# Substitutions in a minibinder against an Alcanivoracaceae DGPF domain

The binder covers an arginine-rich helical face and a neighbouring stretch of small and nonpolar residues on its target, a DGPF domain superfamily protein from Alcanivoracaceae.

Target sequence: MKYLCLIYVNEDALERLPADERRALRDSARALRQQLRQHQRLHASGMVASTLTATTLRYRNERRQIEPGPATEGPVQLAGWLVLEAAHLDEALALAAHLPACRLGAVEVRPVTTAEETP

Starting binder, 64 residues: GRLRRLIRALIEIFDKIAKAEQAVDENGSEAEERELDRLIEQADELKREIREERRRQRREEEQQ

The binder's first helix sets Leu10, Ile11 and Phe14 against a patch comprising target Ala49, Ser50, Leu52 and Thr53, while its second helix offers acidic side chains to the arginines. However plausible, all structures and binding effects here are computed, not measured.

## Leu10 to Tyr, Phe14 to His

Tyrosine in place of Leu10, with histidine in place of Phe14, is predicted to diminish binding sharply. The original pair covers target Leu52, Thr53, Ala49 and Ser50. Added polarity may suit this patch poorly, but the variant cannot be placed reliably on the target. The starting design remains the running best.

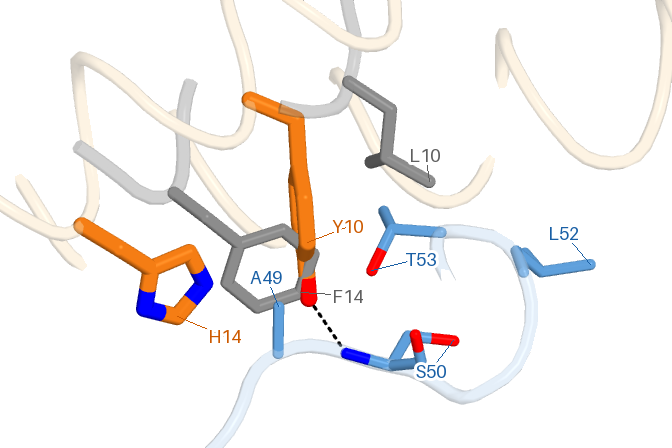
Leu10 to Tyr and Phe14 to His, with old side chains gray, new ones orange, and target Ala49, Ser50, Leu52 and Thr53 blue. Dashes in these pictures mark polar contacts in a single prediction; the text counts only contacts that most of the models share.

## Leu36 to Ala, Ile40 to Val

With alanine in place of Leu36 and valine in place of Ile40, the modelled interaction gets stronger. Position 36 stays peripheral, and position 40 still meets target Arg26. Elsewhere, binder Ile17 reaches target Met47 and binder Glu21 pairs with target Arg30 and Arg33, while binder Asp25 and Glu33 lose their Arg30 salt bridges. The two substitutions may together let the helices settle differently. Both carry forward.

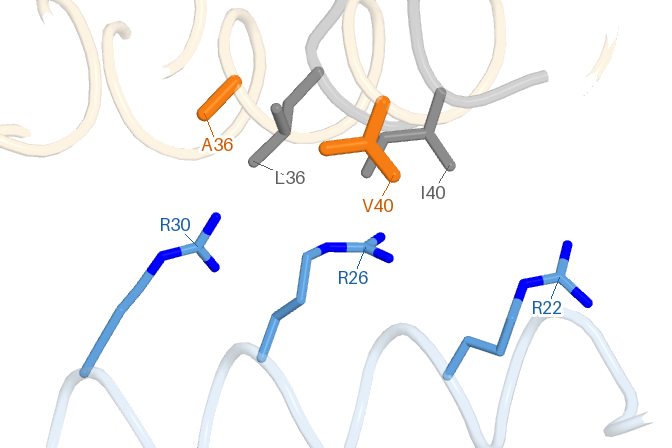
Leu36 to Ala and Ile40 to Val, with target Arg22, Arg26 and Arg30.

## Ser29 to Thr, Glu33 to His

The variant with threonine in place of Ser29 and histidine in place of Glu33 underperforms in silico. Loop position 29 makes no lasting contact either way. His33 still rests on target Arg30 and removes a like charge near target Asp27, so the contacts leave the decline unexplained.

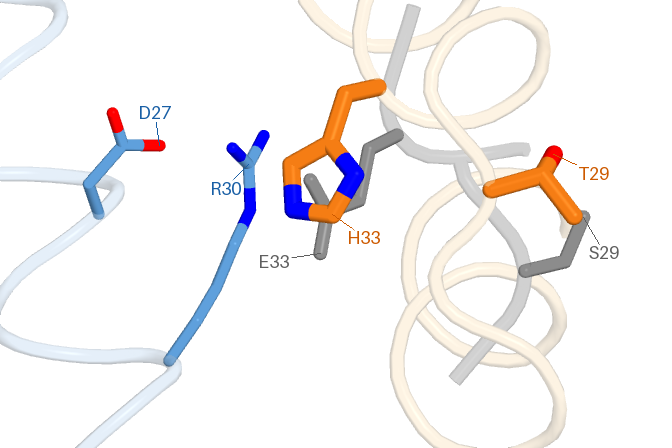
Ser29 to Thr and Glu33 to His, with target Asp27 and Arg30.

## Phe14 to Met, Lys47 to Leu

Methionine in place of Phe14, alongside leucine in place of Lys47, is predicted to be severely damaging. The ring spans target Met47, Ala49 and Ser50, whereas methionine keeps only Ala49. On the second helix, Leu47 merely grazes target Leu52, against which lysine packs. Either loss could contribute.

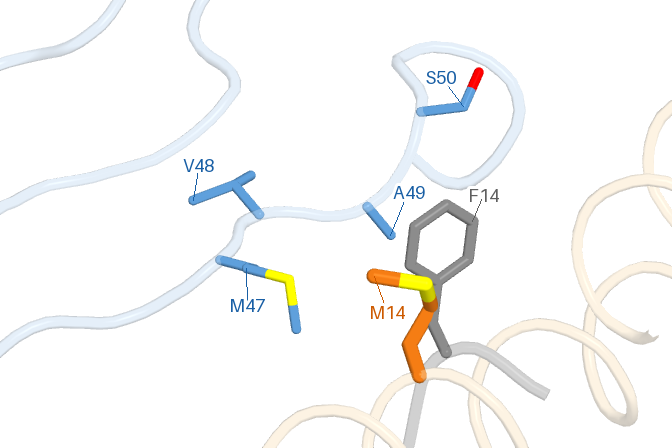
Phe14 to Met, with target Met47 through Ser50.

## Val24 to Glu

Glutamate in place of Val24 makes the modelled interaction much weaker. Valine only brushes target Arg30; glutamate forms a salt bridge with it, while binder Glu21 loses its own. The two carboxylates may compete, with the new pair displacing a more useful one.

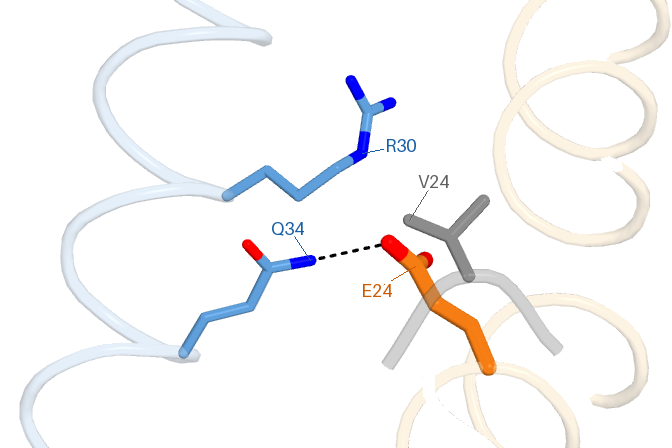
Val24 to Glu, with target Arg30 and Gln34.

## Glu41 to Trp

Tryptophan in place of Glu41 is predicted to diminish binding greatly. This second-helix glutamate pairs with target Arg23, and a bulky neutral ring cannot replace that salt bridge. This is a possible cause, although no dependable bound arrangement emerges to check it.

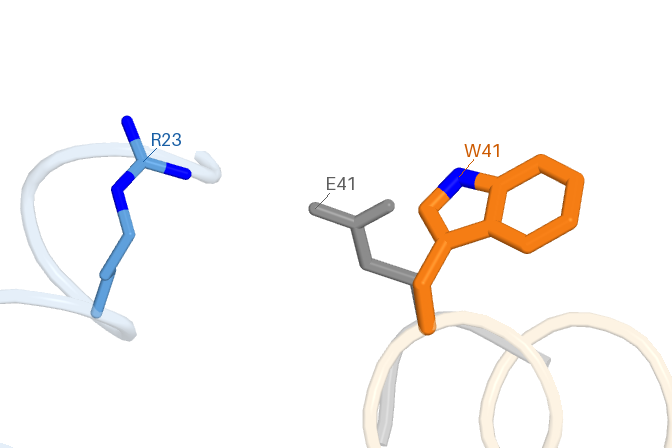
Glu41 to Trp, with target Arg23.

## Asp37 to Gln, Arg54 to Leu

Glutamine in place of Asp37 and leucine in place of Arg54 are predicted to be tolerated together, with little change. Position 37 trades salt bridges to target Arg26 and Arg30 for a hydrogen bond to Arg26. Binder Glu21 gains a bridge to Arg26, perhaps compensating, and position 54 still skims target Leu52. Neither substitution is kept.

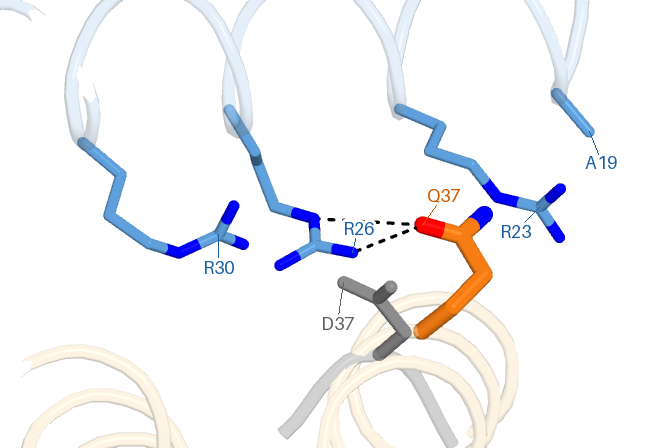
Asp37 to Gln, with target Arg23, Arg26 and Arg30.

## Phe14 to Met, Glu21 to Ile

With methionine in place of Phe14 and isoleucine in place of Glu21, the design badly underperforms in silico. Position 14 again retains only target Ala49. Ile21 leans on target Arg26 but cannot keep the salt bridges to Arg30 and Arg33. Lost packing and lost charge pairing may both matter.

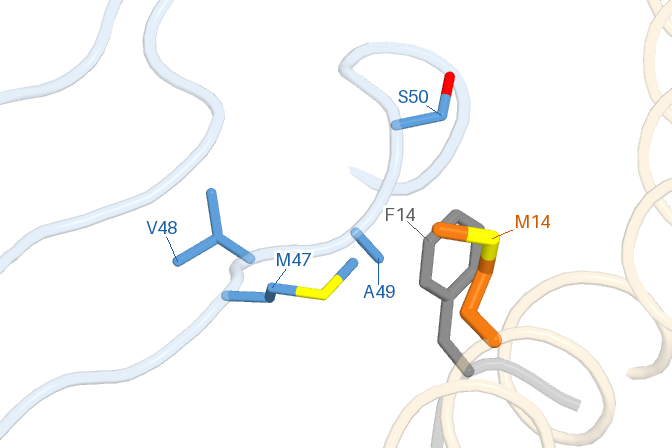
Phe14 to Met, with target Met47 through Ser50.

## Glu21 to Gln

Glutamine in place of Glu21 is predicted to be highly damaging. Glutamate bridges target Arg30 and Arg33, and its similarly sized neutral counterpart yields no trustworthy complex. This suggests that the charge itself is important.

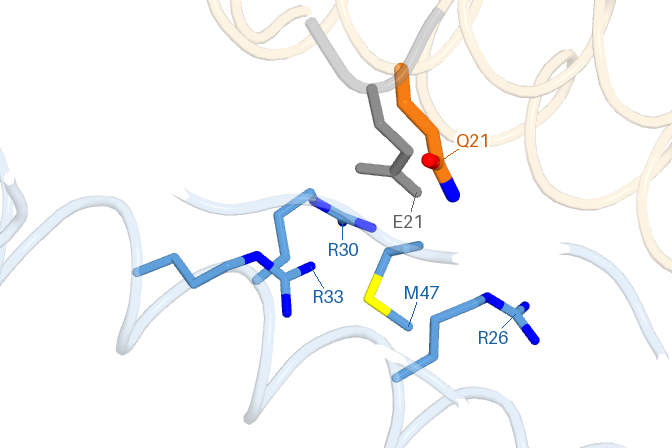
Glu21 to Gln, with target Arg26, Arg30, Arg33 and Met47.

## Phe14 to Thr, Asp25 to Ala

The modelled interaction gets weaker with threonine in place of Phe14 and alanine in place of Asp25. Short threonine reaches target Ala49 but misses Met47 and Ser50, while alanine gives up salt bridges to target Arg33 and Arg37. The effects cannot be separated.

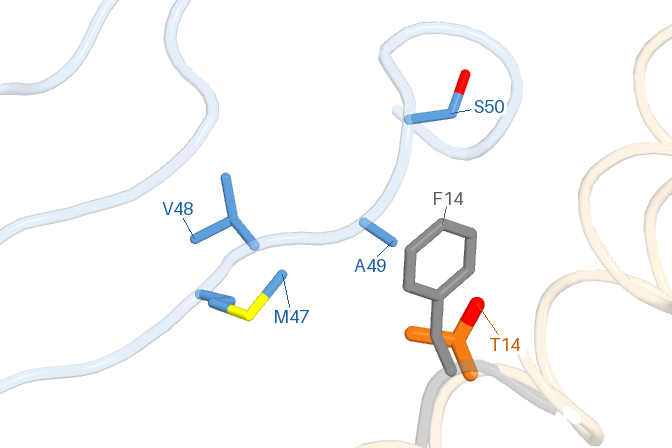
Phe14 to Thr, with target Met47 through Ser50.

## Arg54 to Gln

Glutamine in place of Arg54 is predicted to boost binding. Both side chains only graze target Leu52, and binder Arg48 now sits near the like-charged target Arg22, so contacts do not explain the gain. Less positive charge might help, though the earlier leucine variant removes it too, without net benefit. Gln54 joins the running best.

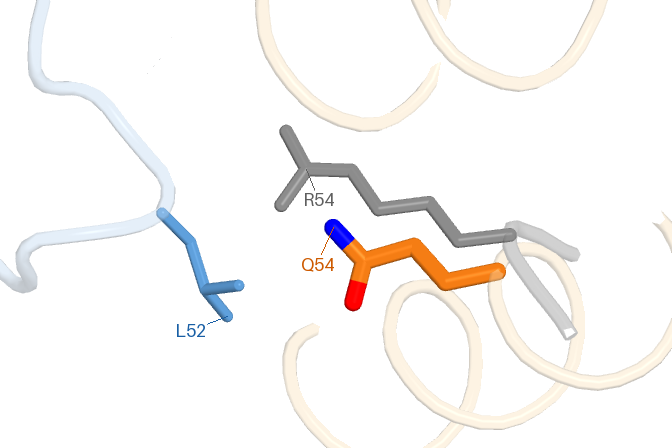
Arg54 to Gln, with target Leu52.

## Ala36 to Leu, Val40 to Ile

Leucine in place of Ala36 and isoleucine in place of Val40, restoring the starting pair, are predicted to diminish binding steeply. Their own contacts near target Arg26 and Arg30 change little, but binder Phe14 loses target Met47 and Val48, and binder Ile17 also leaves Met47. This supports an indirect effect on how the first helix sits.

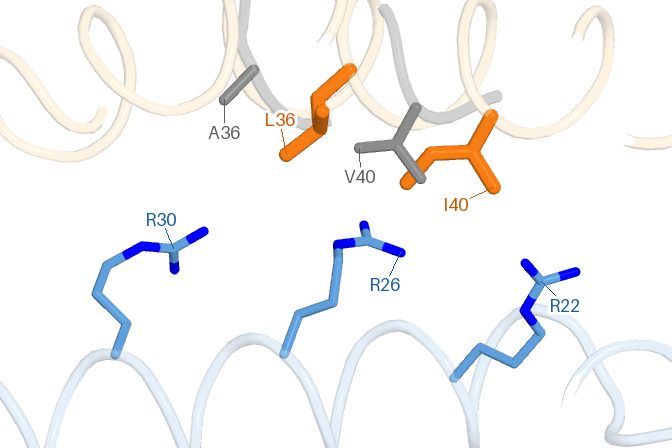
Ala36 to Leu and Val40 to Ile, with target Arg22, Arg26 and Arg30.

## Phe14 to His

Histidine in place of Phe14 underperforms in silico. In the running best, phenylalanine covers target Met47, Val48 and Ala49. Histidine keeps only Ala49, and binder Ile17 and Glu21 also lose Met47. A smaller, more polar ring seems a poorer match for this nonpolar stretch.

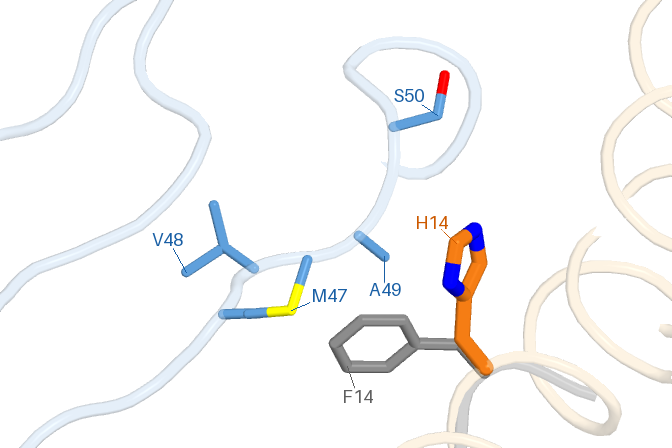
Phe14 to His, with target Met47 through Ser50.

## Asp15 to Phe, Val40 to Tyr

The variant with phenylalanine in place of Asp15 and tyrosine in place of Val40 outperforms the running best in silico. Position 15 has no persistent target partner before or after. Tyr40, like valine, lies against target Arg26, while binder Asp37 loses a salt bridge to target Arg23. An aromatic face can interact favorably with arginine, but neither substitution is tested alone. Both carry forward.

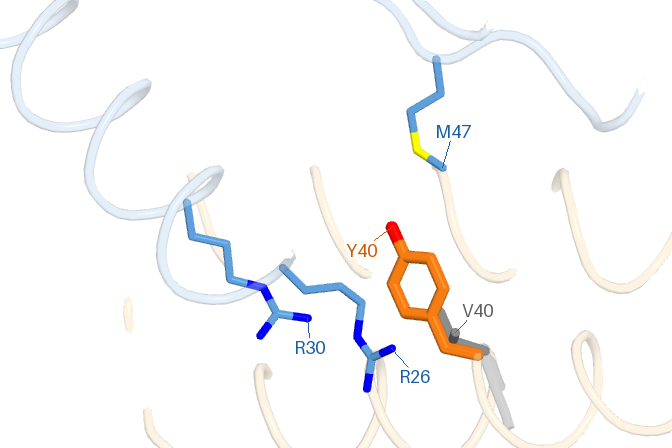
Val40 to Tyr, with target Arg26, Arg30 and Met47.

## Glu21 to Asp, Lys47 to Asn

With aspartate in place of Glu21 and asparagine in place of Lys47, the modelled interaction gets far weaker. Asp21 still pairs with target Arg30 but misses Arg33 and Met47. Asn47 keeps target Leu52 but loses Glu15. Both side chains are shorter, suggesting inadequate reach.

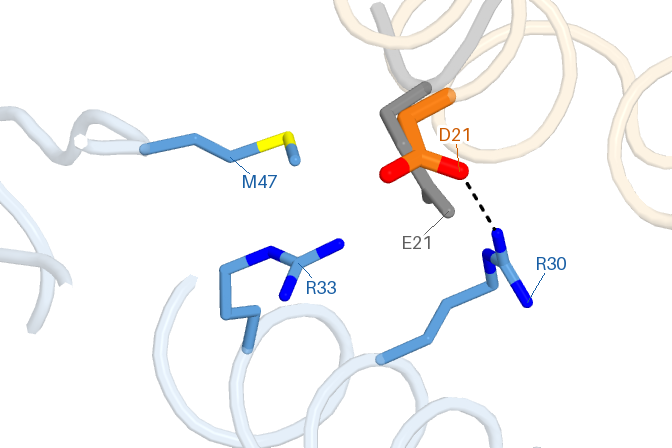
Glu21 to Asp, with target Arg30, Arg33 and Met47.

## Phe14 to His, Tyr40 to Val

Histidine in place of Phe14, with valine in place of Tyr40, is predicted to be damaging. Position 40 stays against target Arg26. Histidine gains a hydrogen bond to the backbone of target Ser50 but loses Met47 and Val48. The new bond apparently cannot offset the combined changes.

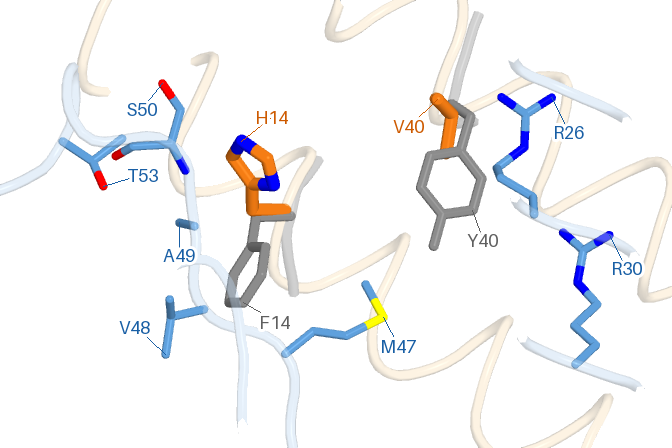
Phe14 to His and Tyr40 to Val, with target Arg26, Arg30 and Met47 through Ser50.

## Phe14 to Gln, Phe15 to His

Glutamine in place of Phe14 and histidine in place of Phe15 are predicted to diminish binding drastically. Glutamine likewise exchanges packing on target Met47 and Val48 for a hydrogen bond to the Ser50 backbone. Position 15 remains without a stable contact, so lost packing is the likelier, though unisolated, cause.

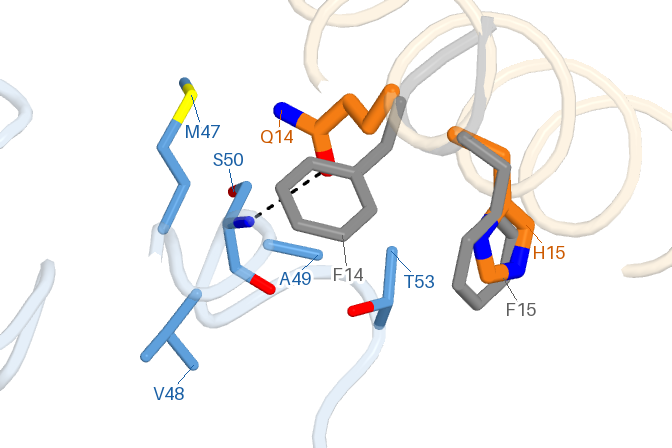
Phe14 to Gln and Phe15 to His, with target Met47 through Ser50 and Thr53.

## The overall best design

The best design carries Phe15, Ala36, Tyr40 and Gln54. It far outperforms the start in silico, and its interface is modelled with confidence.

Final sequence: GRLRRLIRALIEIFFKIAKAEQAVDENGSEAEEREADRLYEQADELKREIREEQRRQRREEEQQ

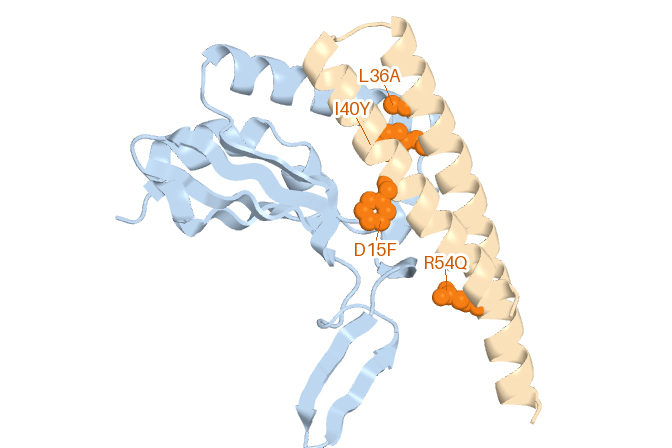
The final complex, with the target pale blue, the binder pale orange, and side chains that differ from the start as orange spheres.

## What this target wants from a binder

The predictions favor nonpolar packing along the target's strand and adjoining residues: binder Phe14 across Met47, Val48 and Ala49, binder Ile17 on Met47, and binder Leu10, Ile11 and Ile50 around Leu52 and Thr53.

They also favor well-placed acids facing the target's arginines. Binder Glu21 has both the charge and the reach for Arg30 and Arg33, supported by binder Asp25, Glu41 and Asp44. Asp37 appears more replaceable. On the binder's second helix, the preferred combination is small Ala36, aromatic Tyr40 against target Arg26, long Lys47 against target Leu52, and neutral Gln54.

The modelled outcomes argue against polar or flexible replacements for Phe14, neutralizing or shortening Glu21, a competing acid at position 24, tryptophan at position 41, and the Leu36 and Ile40 pair. A new salt bridge or hydrogen bond needs weighing against the contacts it displaces.